Interviewer: The target is a DUF3788 domain-containing protein from the Terrabacteria group.

Target sequence: MDERLRGKGDFSVEEIMAFSARKDDWIDLEKKLNEDYLLEKIIIKDSPSQGWGINYRVGKNSLCYVHPEKTSLFVAFQITEAKMNEIKPFLSEYAWKVWENRYPCGKGGWMWYRLTDTKQIAELRLLLNNKIKPTKK

Starting binder sequence: SDDDDDDDADDEDLFNADEYMGYDDFIVIVDIFESVMRAMGLDPEAEENRKLRQLVFQELKKAYKKRILTRALTRYFFDKFKKELNQ

Predicted complex (target, then binder):
């Protein structure tokens, strides 16, 4: 529905982030995740369904994949049912709807979480912190 | 060891050995899957297509692991499950 960054060539991280009107939210999210983890980021090149994006990694594990959209950030990550249930009382109705619509995988699935509101940064951080425990605490 | 510098079981928590799928594999399947849906006039994001998407996706994971995933096979599964859901 929302437009994604497309095209061949070489976009920098800065150019990828700047595609979205939510660039400032993305910068804030990245800052918070850097407080929690020793992050690495890898540029994801354009694909037919996903477009350009950034993969955030903690060691050898993927934390999440972020794809800019014109008005939102699309955040994809795998998480188990057990880990979702641990934080169930703290999650919004939207987060549970995303979970119900997941692409199943193993004992969990792929969350396709769209960040459309600055207030969602805290919820997304909670989800990711429960997927991979912070290494800096 | 330095090659396995993360002994955390988080990926093992997500992953049953028979059902693990990384993002690269996921993207390959989704790219084919959504391309075929759009060619059939089916909106991948429409709520009315949610159950169809989930059923077909499970079969495409199996096909991908067997190295037989094609656009033709993907269309076959969409036609099959679309018929079954309309019963």
């Amino acid at each position: 529905m929302d437009e994604r960054l497309r095209g061949k060539g070489d976009f920098s991280v800065e150019e990828i982030m700047a595609f979205s009107a939510r660039k400032d939210d993305w910068i804030d999210l990245e800052k918070k995740l850097n407080e929690d983890y020793l992050l690495e980021k890898i540029i994801i090149k354009d694909s037919p369904s996903q477009g350009w994006g950034i993969n955030y990694r903690v060691g050898k594990n993927s934390l999440c994949y972020v794809h800019p959209e014109k008005t939102s950030l699309f955040v994809a990550f795998q998480i188990t049912e057990a880990k979702m249930n641990e934080i169930k009382p703290f999650l919004s109705e939207y987060a549970w709807k995303v979970w119900e619509n997941r692409y199943p995988c193993g004992k969990g699935g792929w969350m396709w979480y769209r960040l459309t509101d600055t207030k969602q940064i805290a919820e997304l951080r909670l989800l990711l912190n429960n997927k991979i425990k912070p290494t800096k605490k | 060891s330095d090659d396995d510098d993360d002994d955390d079981a988080d990926d093992e928590d997500l992953f049953n050995a028979d059902e693990y799928m990384g993002y690269d594999d996921f993207i390959v399947i989704v790219d084919i899957f959504e391309s075929v849906m759009r060619a059939m006039g089916l909106d991948p994001e429409a709520e009315e297509n949610r159950k169809l998407r989930q059923l077909v996706f499970q079969e495409l994971k199996k096909a991908y692991k067997k190295r037989i995933l094609t656009r033709a096979l993907t269309r076959y599964f969409f036609d099959k499950f679309k018929k079954e859901l309309n019963q």

Designer: All the structures and binding outcomes here are computational estimates, and none has been measured.

Interviewer: What happens with p.Phe33Leu/p.Gln58Arg/p.Phe77Lys?

Designer: This candidate ranks far better and becomes the incumbent. Leu33, in the binder's first helix, lies against target Tyr103 as phenylalanine did. In the second helix, Gln58 only grazed target Pro104, whereas the longer arginine rests on it. Position 77, in the third helix, has no lasting contact either way. Binder Ile27 also gains contact with target Trp112. A snugger fit against these rings may explain the gain, but no single swap can take the credit.

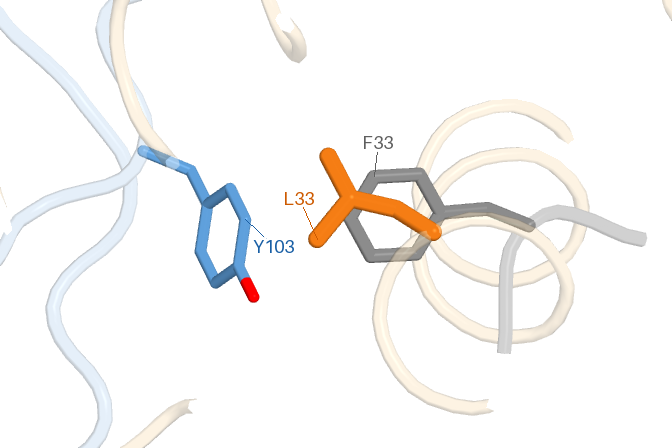
The p.Phe33Leu swap beside target Tyr103, with the old side chain gray, the new one orange and target residues blue. The close-ups each come from a single predicted structure, whose polar contacts are dashed; the discussion ignores those that don't recur across predictions.

Interviewer: How does p.Glu12Gln/p.Asp31Tyr/p.Gln54Phe compare with that incumbent?

Designer: It ranks worse. Binder Asp31 hydrogen-bonds to target Ser49, and Gln54 to the backbone of target Glu100 and Arg102. The aromatic replacements touch Ser49 and Pro104, respectively, but lose those bonds. Loop position 12 stays unengaged. The binder moves and its Asp24 bonds to target Gln50, which apparently does not compensate.

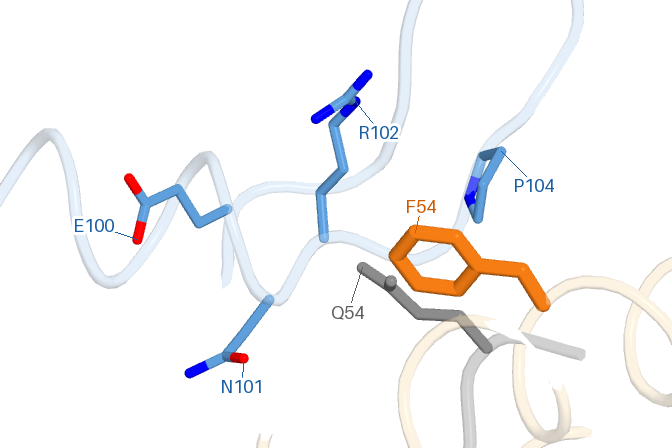
The p.Gln54Phe swap with target Glu100, Asn101, Arg102 and Pro104.

Interviewer: And p.Tyr23Phe?

Designer: The modelled interface deteriorates sharply. Tyr23, in the binder's first helix, sits against target Tyr65, Ala76 and Trp110 and hydrogen-bonds to His67. Phenylalanine keeps those neighbours and touches target Gln50, but lacks the hydroxyl for the bond. The binder repositions, and its Leu33 leaves target Tyr103. I infer that the hydroxyl helps fix the helix in place.

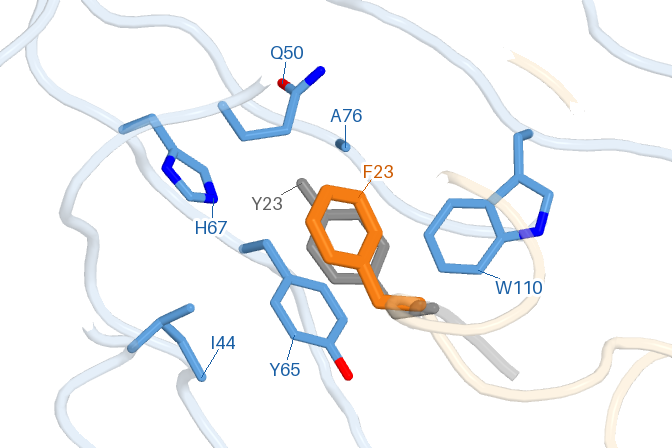
The p.Tyr23Phe swap among target Gln50, Tyr65, His67, Ala76 and Trp110.

Interviewer: What about p.Asp7Glu/p.Phe26Met/p.Phe57Asp?

Designer: It ranks far worse, and the binder cannot be placed reliably. In the incumbent, Phe26 nestles against target Tyr103, Trp110 and Trp112, while Phe57 covers target Tyr103 and Pro104. Methionine gives up a flat ring, and aspartate brings charge to a largely nonpolar patch. Both seem likelier causes than the swap at binder Asp7, which has no regular partner, though their effects cannot be separated.

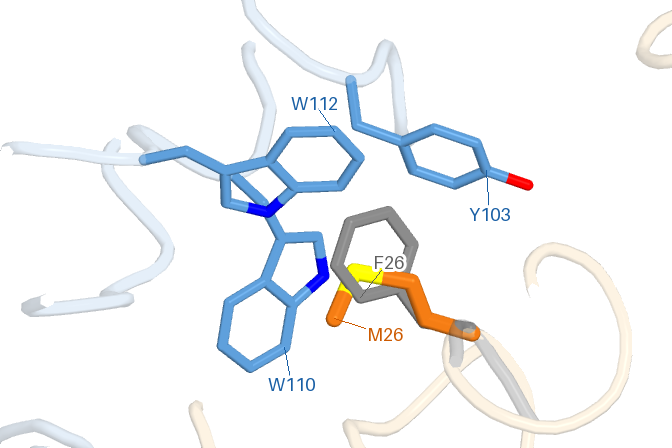
The p.Phe26Met swap with target Tyr103, Trp110 and Trp112.

Interviewer: Where does p.Ile27Tyr/p.Asp31Leu/p.Arg38Met land?

Designer: The predicted effect is strongly negative, with no dependable binding arrangement. All are in the binder's first helix. Ile27 fitted against target Gln50 and Trp112, Asp31 bonded to target Ser49, and Arg38 just brushed target Met1. Tyrosine may be too bulky at 27, and leucine's side chain cannot hydrogen-bond, but without a trustworthy model these remain guesses.

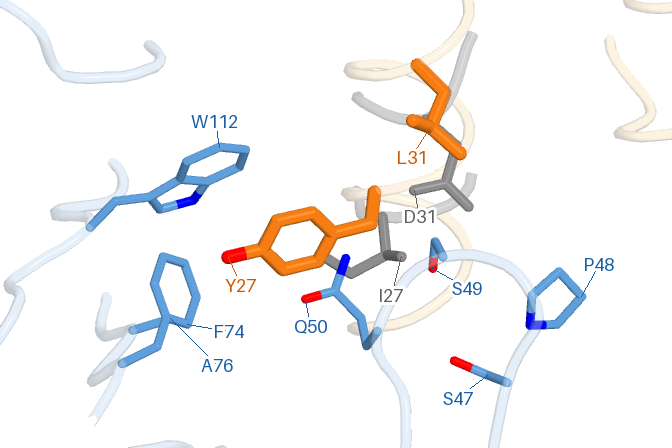
The p.Ile27Tyr/p.Asp31Leu swaps near target Pro48, Ser49, Gln50 and Trp112.

Interviewer: How does p.Phe26Tyr/p.Arg50His/p.Arg58Gln fare?

Designer: It is expected to be a much weaker binder. The docking changes, and binder Tyr26 keeps target Trp110 but loses Tyr103 and Trp112. Binder Arg50 formed a salt bridge with target Glu100, whereas the shorter, mostly neutral histidine bonds to Asn101 instead. Binder Gln58 still meets target Pro104. Either the lost aromatic contacts or the lost charge pairing could matter.

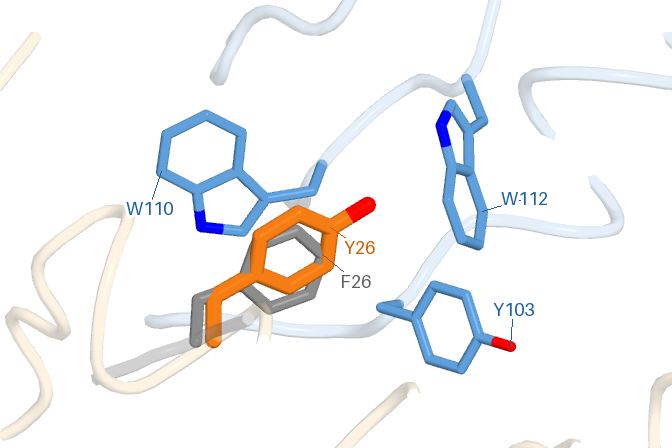
The p.Phe26Tyr swap with target Tyr103, Trp110 and Trp112.

Interviewer: What does p.Asp11Phe do?

Designer: It is predicted to be very harmful. Asp11, in the binder's opening loop, only skims target Lys83. Phenylalanine skims target Gln78 instead, and the binder settles differently. Such faint contacts do not explain the drop, although an acid may suit the nearby target lysines better than a greasy ring.

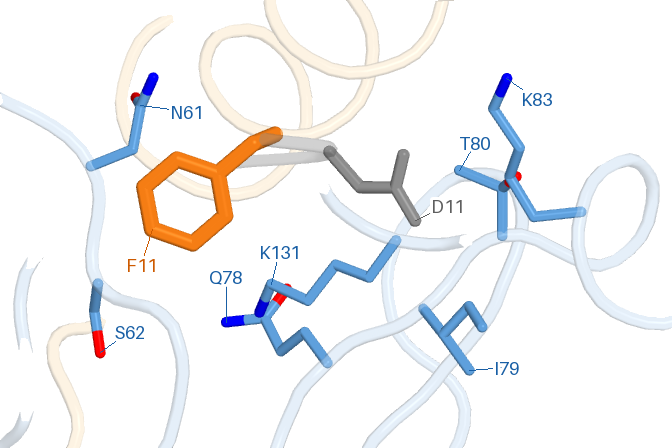
The p.Asp11Phe swap near target Gln78, Thr80, Lys83 and Lys131.

Interviewer: And p.Leu33Ala?

Designer: That ranks far worse, leaving the binder's placement uncertain. Leucine here touches target Tyr103, as the original phenylalanine did. Alanine is much smaller, so the position probably needs some hydrophobic bulk, whether to meet the target or to support the binder's own helices.

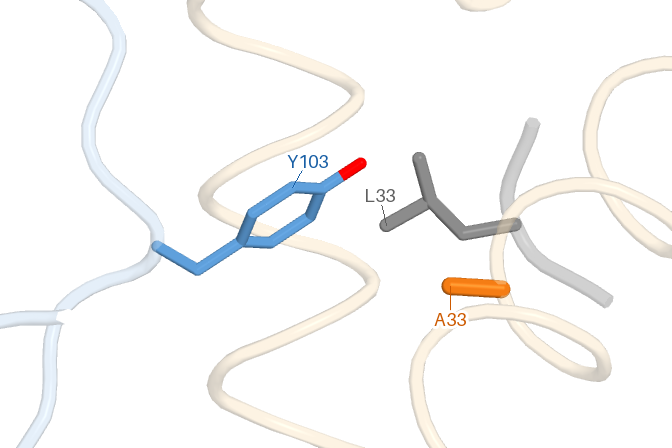
The p.Leu33Ala swap beside target Tyr103.

Interviewer: What about p.Phe26Tyr alone?

Designer: It is predicted to be harmless, ranking about level, so the incumbent stays with phenylalanine. Tyrosine keeps target Trp110 and trades Tyr103 and Trp112 for Cys105. Either ring seems acceptable here. That suggests the earlier loss with this swap came from p.Arg50His, p.Arg58Gln or the combination.

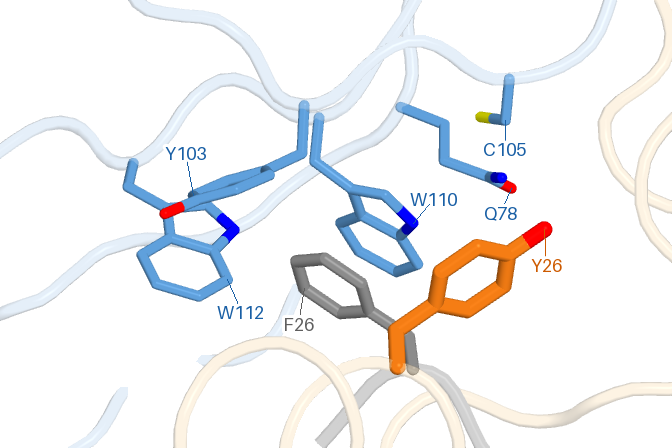
The p.Phe26Tyr swap among target Gln78, Tyr103, Cys105, Trp110 and Trp112.

Interviewer: What is the result for p.Val30Lys?

Designer: The modelled interface improves, making this the new incumbent. Like valine, lysine at this first-helix position contacts target Tyr103 and Trp112. Its long hydrocarbon stem can lie along rings, and its positive tip may interact favorably with their faces. Binder Met21 also reaches target Cys105. The gain comes even though binder Leu33 loses target Tyr103, binder Lys61 loses its bond to the backbone of target Pro104, and binder Arg50 nears the similarly charged target Lys97.

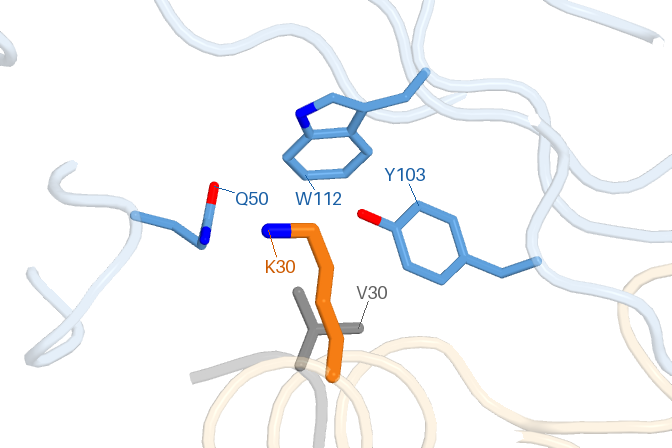
The p.Val30Lys swap with target Gln50, Tyr103 and Trp112.

Interviewer: How about p.Ala72Pro?

Designer: The predicted effect is positive, and this candidate takes over as incumbent. Neither residue at this third-helix position engages the target. Elsewhere, binder Leu14 gains contact with target Ile132, and the backbones of binder Asp18 and target Gly106 form a hydrogen bond. Proline restricts the backbone and might influence the opening loop indirectly, but the contacts do not show how.

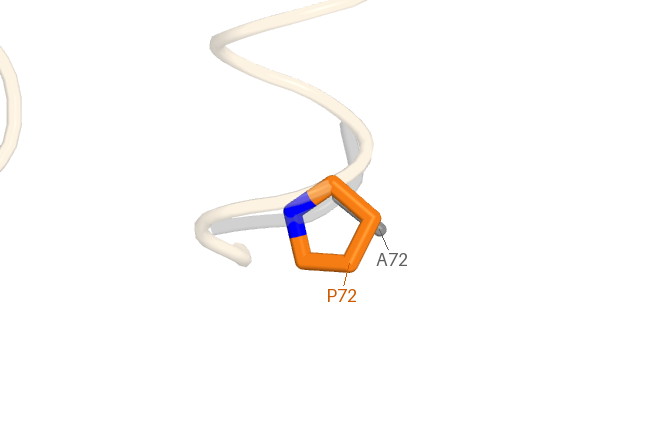
The p.Ala72Pro swap, with no target residue near enough to draw.

Interviewer: What comes of p.Phe15Ala/p.Ile27Leu/p.Arg53Gly?

Designer: It ranks worse. Binder Phe15 lay across target Gln78, Ile79, Thr80 and Lys131. Binder Arg53 bonded to the backbone of target Asn101 and Arg102 and leaned on Tyr103. Alanine and glycine lose all of this, while Leu27 keeps isoleucine's partners, target Gln50 and Trp112. Binder Leu14 also leaves target Asn61 and Ile132, and Asp18 releases target Gly106. The truncations are the likelier causes, though neither is isolated.

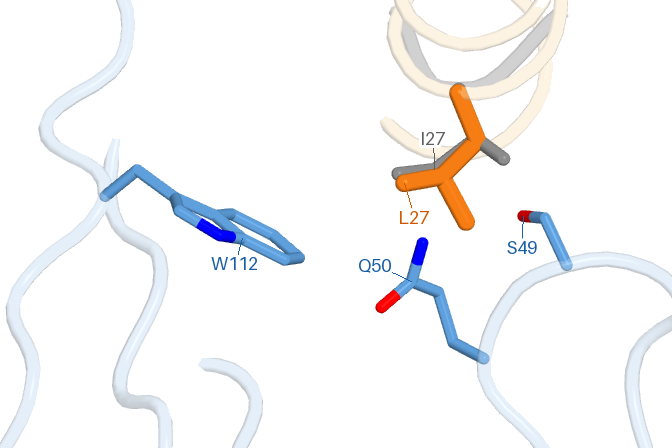
The p.Ile27Leu swap with target Ser49, Gln50 and Trp112.

Interviewer: And p.Glu19Gln?

Designer: This is expected to be a weaker binder. Glu19, in the opening loop, rests against target Gly106, but its neutral counterpart finds no lasting partner. The binder shifts, its Leu14 loses target Asn61 and Ile132, and its Asp18 exchanges the bond to target Gly106 for one to Tyr65. The charge may help position the loop, though no salt bridge accounts for that.

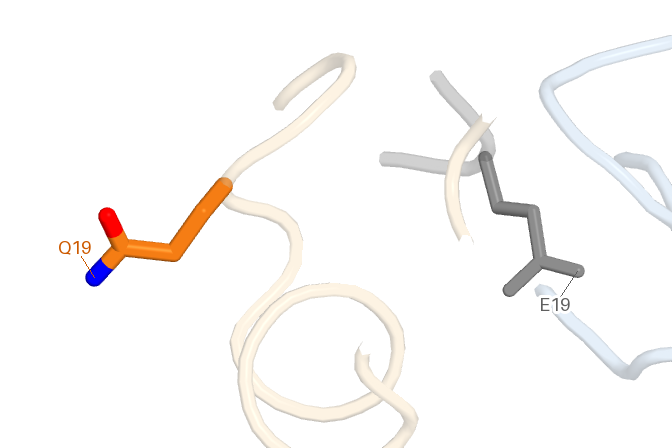
The p.Glu19Gln swap, with the old binder overlaid on the new pose and no target residue near enough to draw.

Interviewer: How does p.Asp31His rank?

Designer: Worse than the incumbent. Histidine touches target Ser49 without making aspartate's hydrogen bond, and binder Asp18 loses its link to target Gly106. With the swap isolated, this supports a preference for a small hydrogen-bond acceptor, which also fits the candidates carrying tyrosine or leucine here.

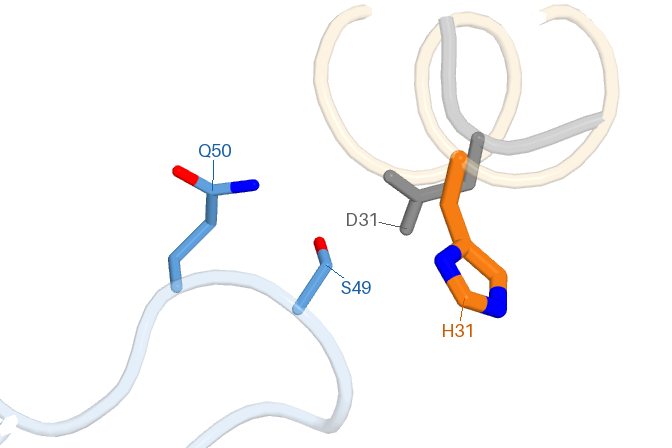
The p.Asp31His swap beside target Ser49 and Gln50.

Interviewer: What happens with p.Tyr20Arg?

Designer: The modelled interface deteriorates greatly. Binder Tyr20 only lightly meets target Gln78 and Cys105, and arginine holds on to nothing. The binder reorients, gaining contacts from its Tyr23 to target His67 and its Leu33 to target Tyr103, but losing the loop's hold on target Asn61, Ile132 and Gly106. Perhaps the ring shapes the loop, since its direct contacts seem too slight to explain this.

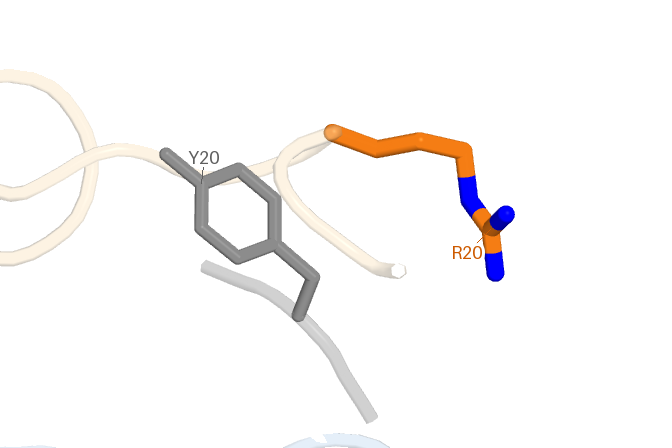
The p.Tyr20Arg swap, with the old binder overlaid on the new pose and no target residue near enough to draw.

Interviewer: And p.Asp18Glu?

Designer: It is predicted to be harmful. The backbone bond from binder residue 18 to target Gly106 disappears, as does the one from the backbone of binder Met21 to target Trp110. The charge is unchanged, so I suspect the shorter aspartate better supports the loop shape that presents those backbone atoms.

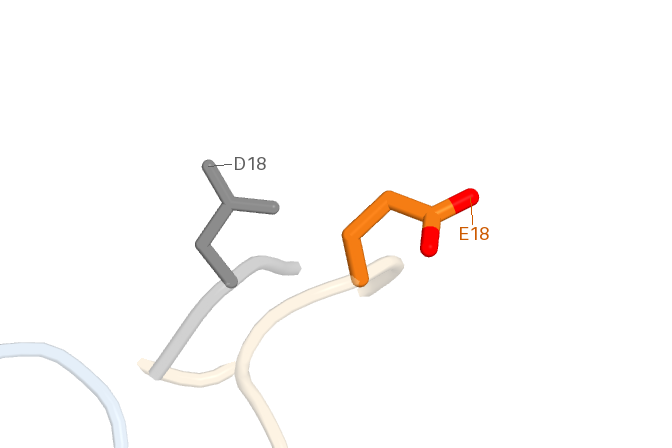
The p.Asp18Glu swap, with the old binder overlaid on the new pose and no target residue near enough to draw.

Interviewer: Which design is best overall?

Designer: The one carrying p.Val30Lys/p.Phe33Leu/p.Gln58Arg/p.Ala72Pro/p.Phe77Lys. It ranks far better than the start, and its interface is predicted with confidence.

Final binder sequence: SDDDDDDDADDEDLFNADEYMGYDDFIVIKDILESVMRAMGLDPEAEENRKLRQLVFRELKKAYKKRILTRPLTRYKFDKFKKELNQ

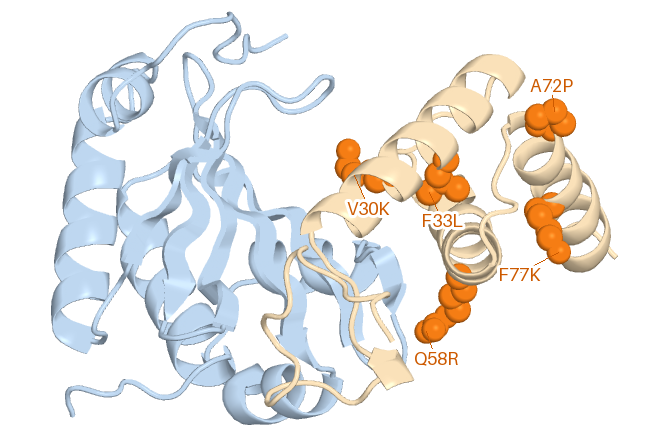
The final complex, with the target pale blue, the binder pale orange and side chains that differ from the start as orange spheres.

Interviewer: What does this target want from a binder?

Designer: The predictions favor covering target Tyr103, Pro104, Trp110 and Trp112 with rings and long side chains. On the binder, that means phenylalanine or tyrosine at 26, Ile27, Lys30, Phe57 and Arg58, with hydrophobic bulk retained at 33. Polar anchors surround this patch: binder Tyr23 bonds to target His67, Asp31 to target Ser49, Arg50 to target Glu100, and Arg53 and Gln54 to the target backbone from Glu100 to Arg102. The evidence for 27, 50, 53, 54, 57 and 58 comes only from combined swaps.

In the binder's opening loop, the models favor keeping Asp11, Asp18, Glu19 and Tyr20, with Leu14 and Phe15 supplying nonpolar contact. In the final model, binder Asp10, Asp11 and Asp13 pair with target Arg57, Lys131 and Lys60, respectively. Away from the interface, Pro72 is favored for unclear reasons.

The predictions argue against replacing hydrogen-bonding groups with mere bulk, cutting large contact residues down to alanine or glycine, and assuming that conservative or lightly contacting swaps in the loop cost nothing.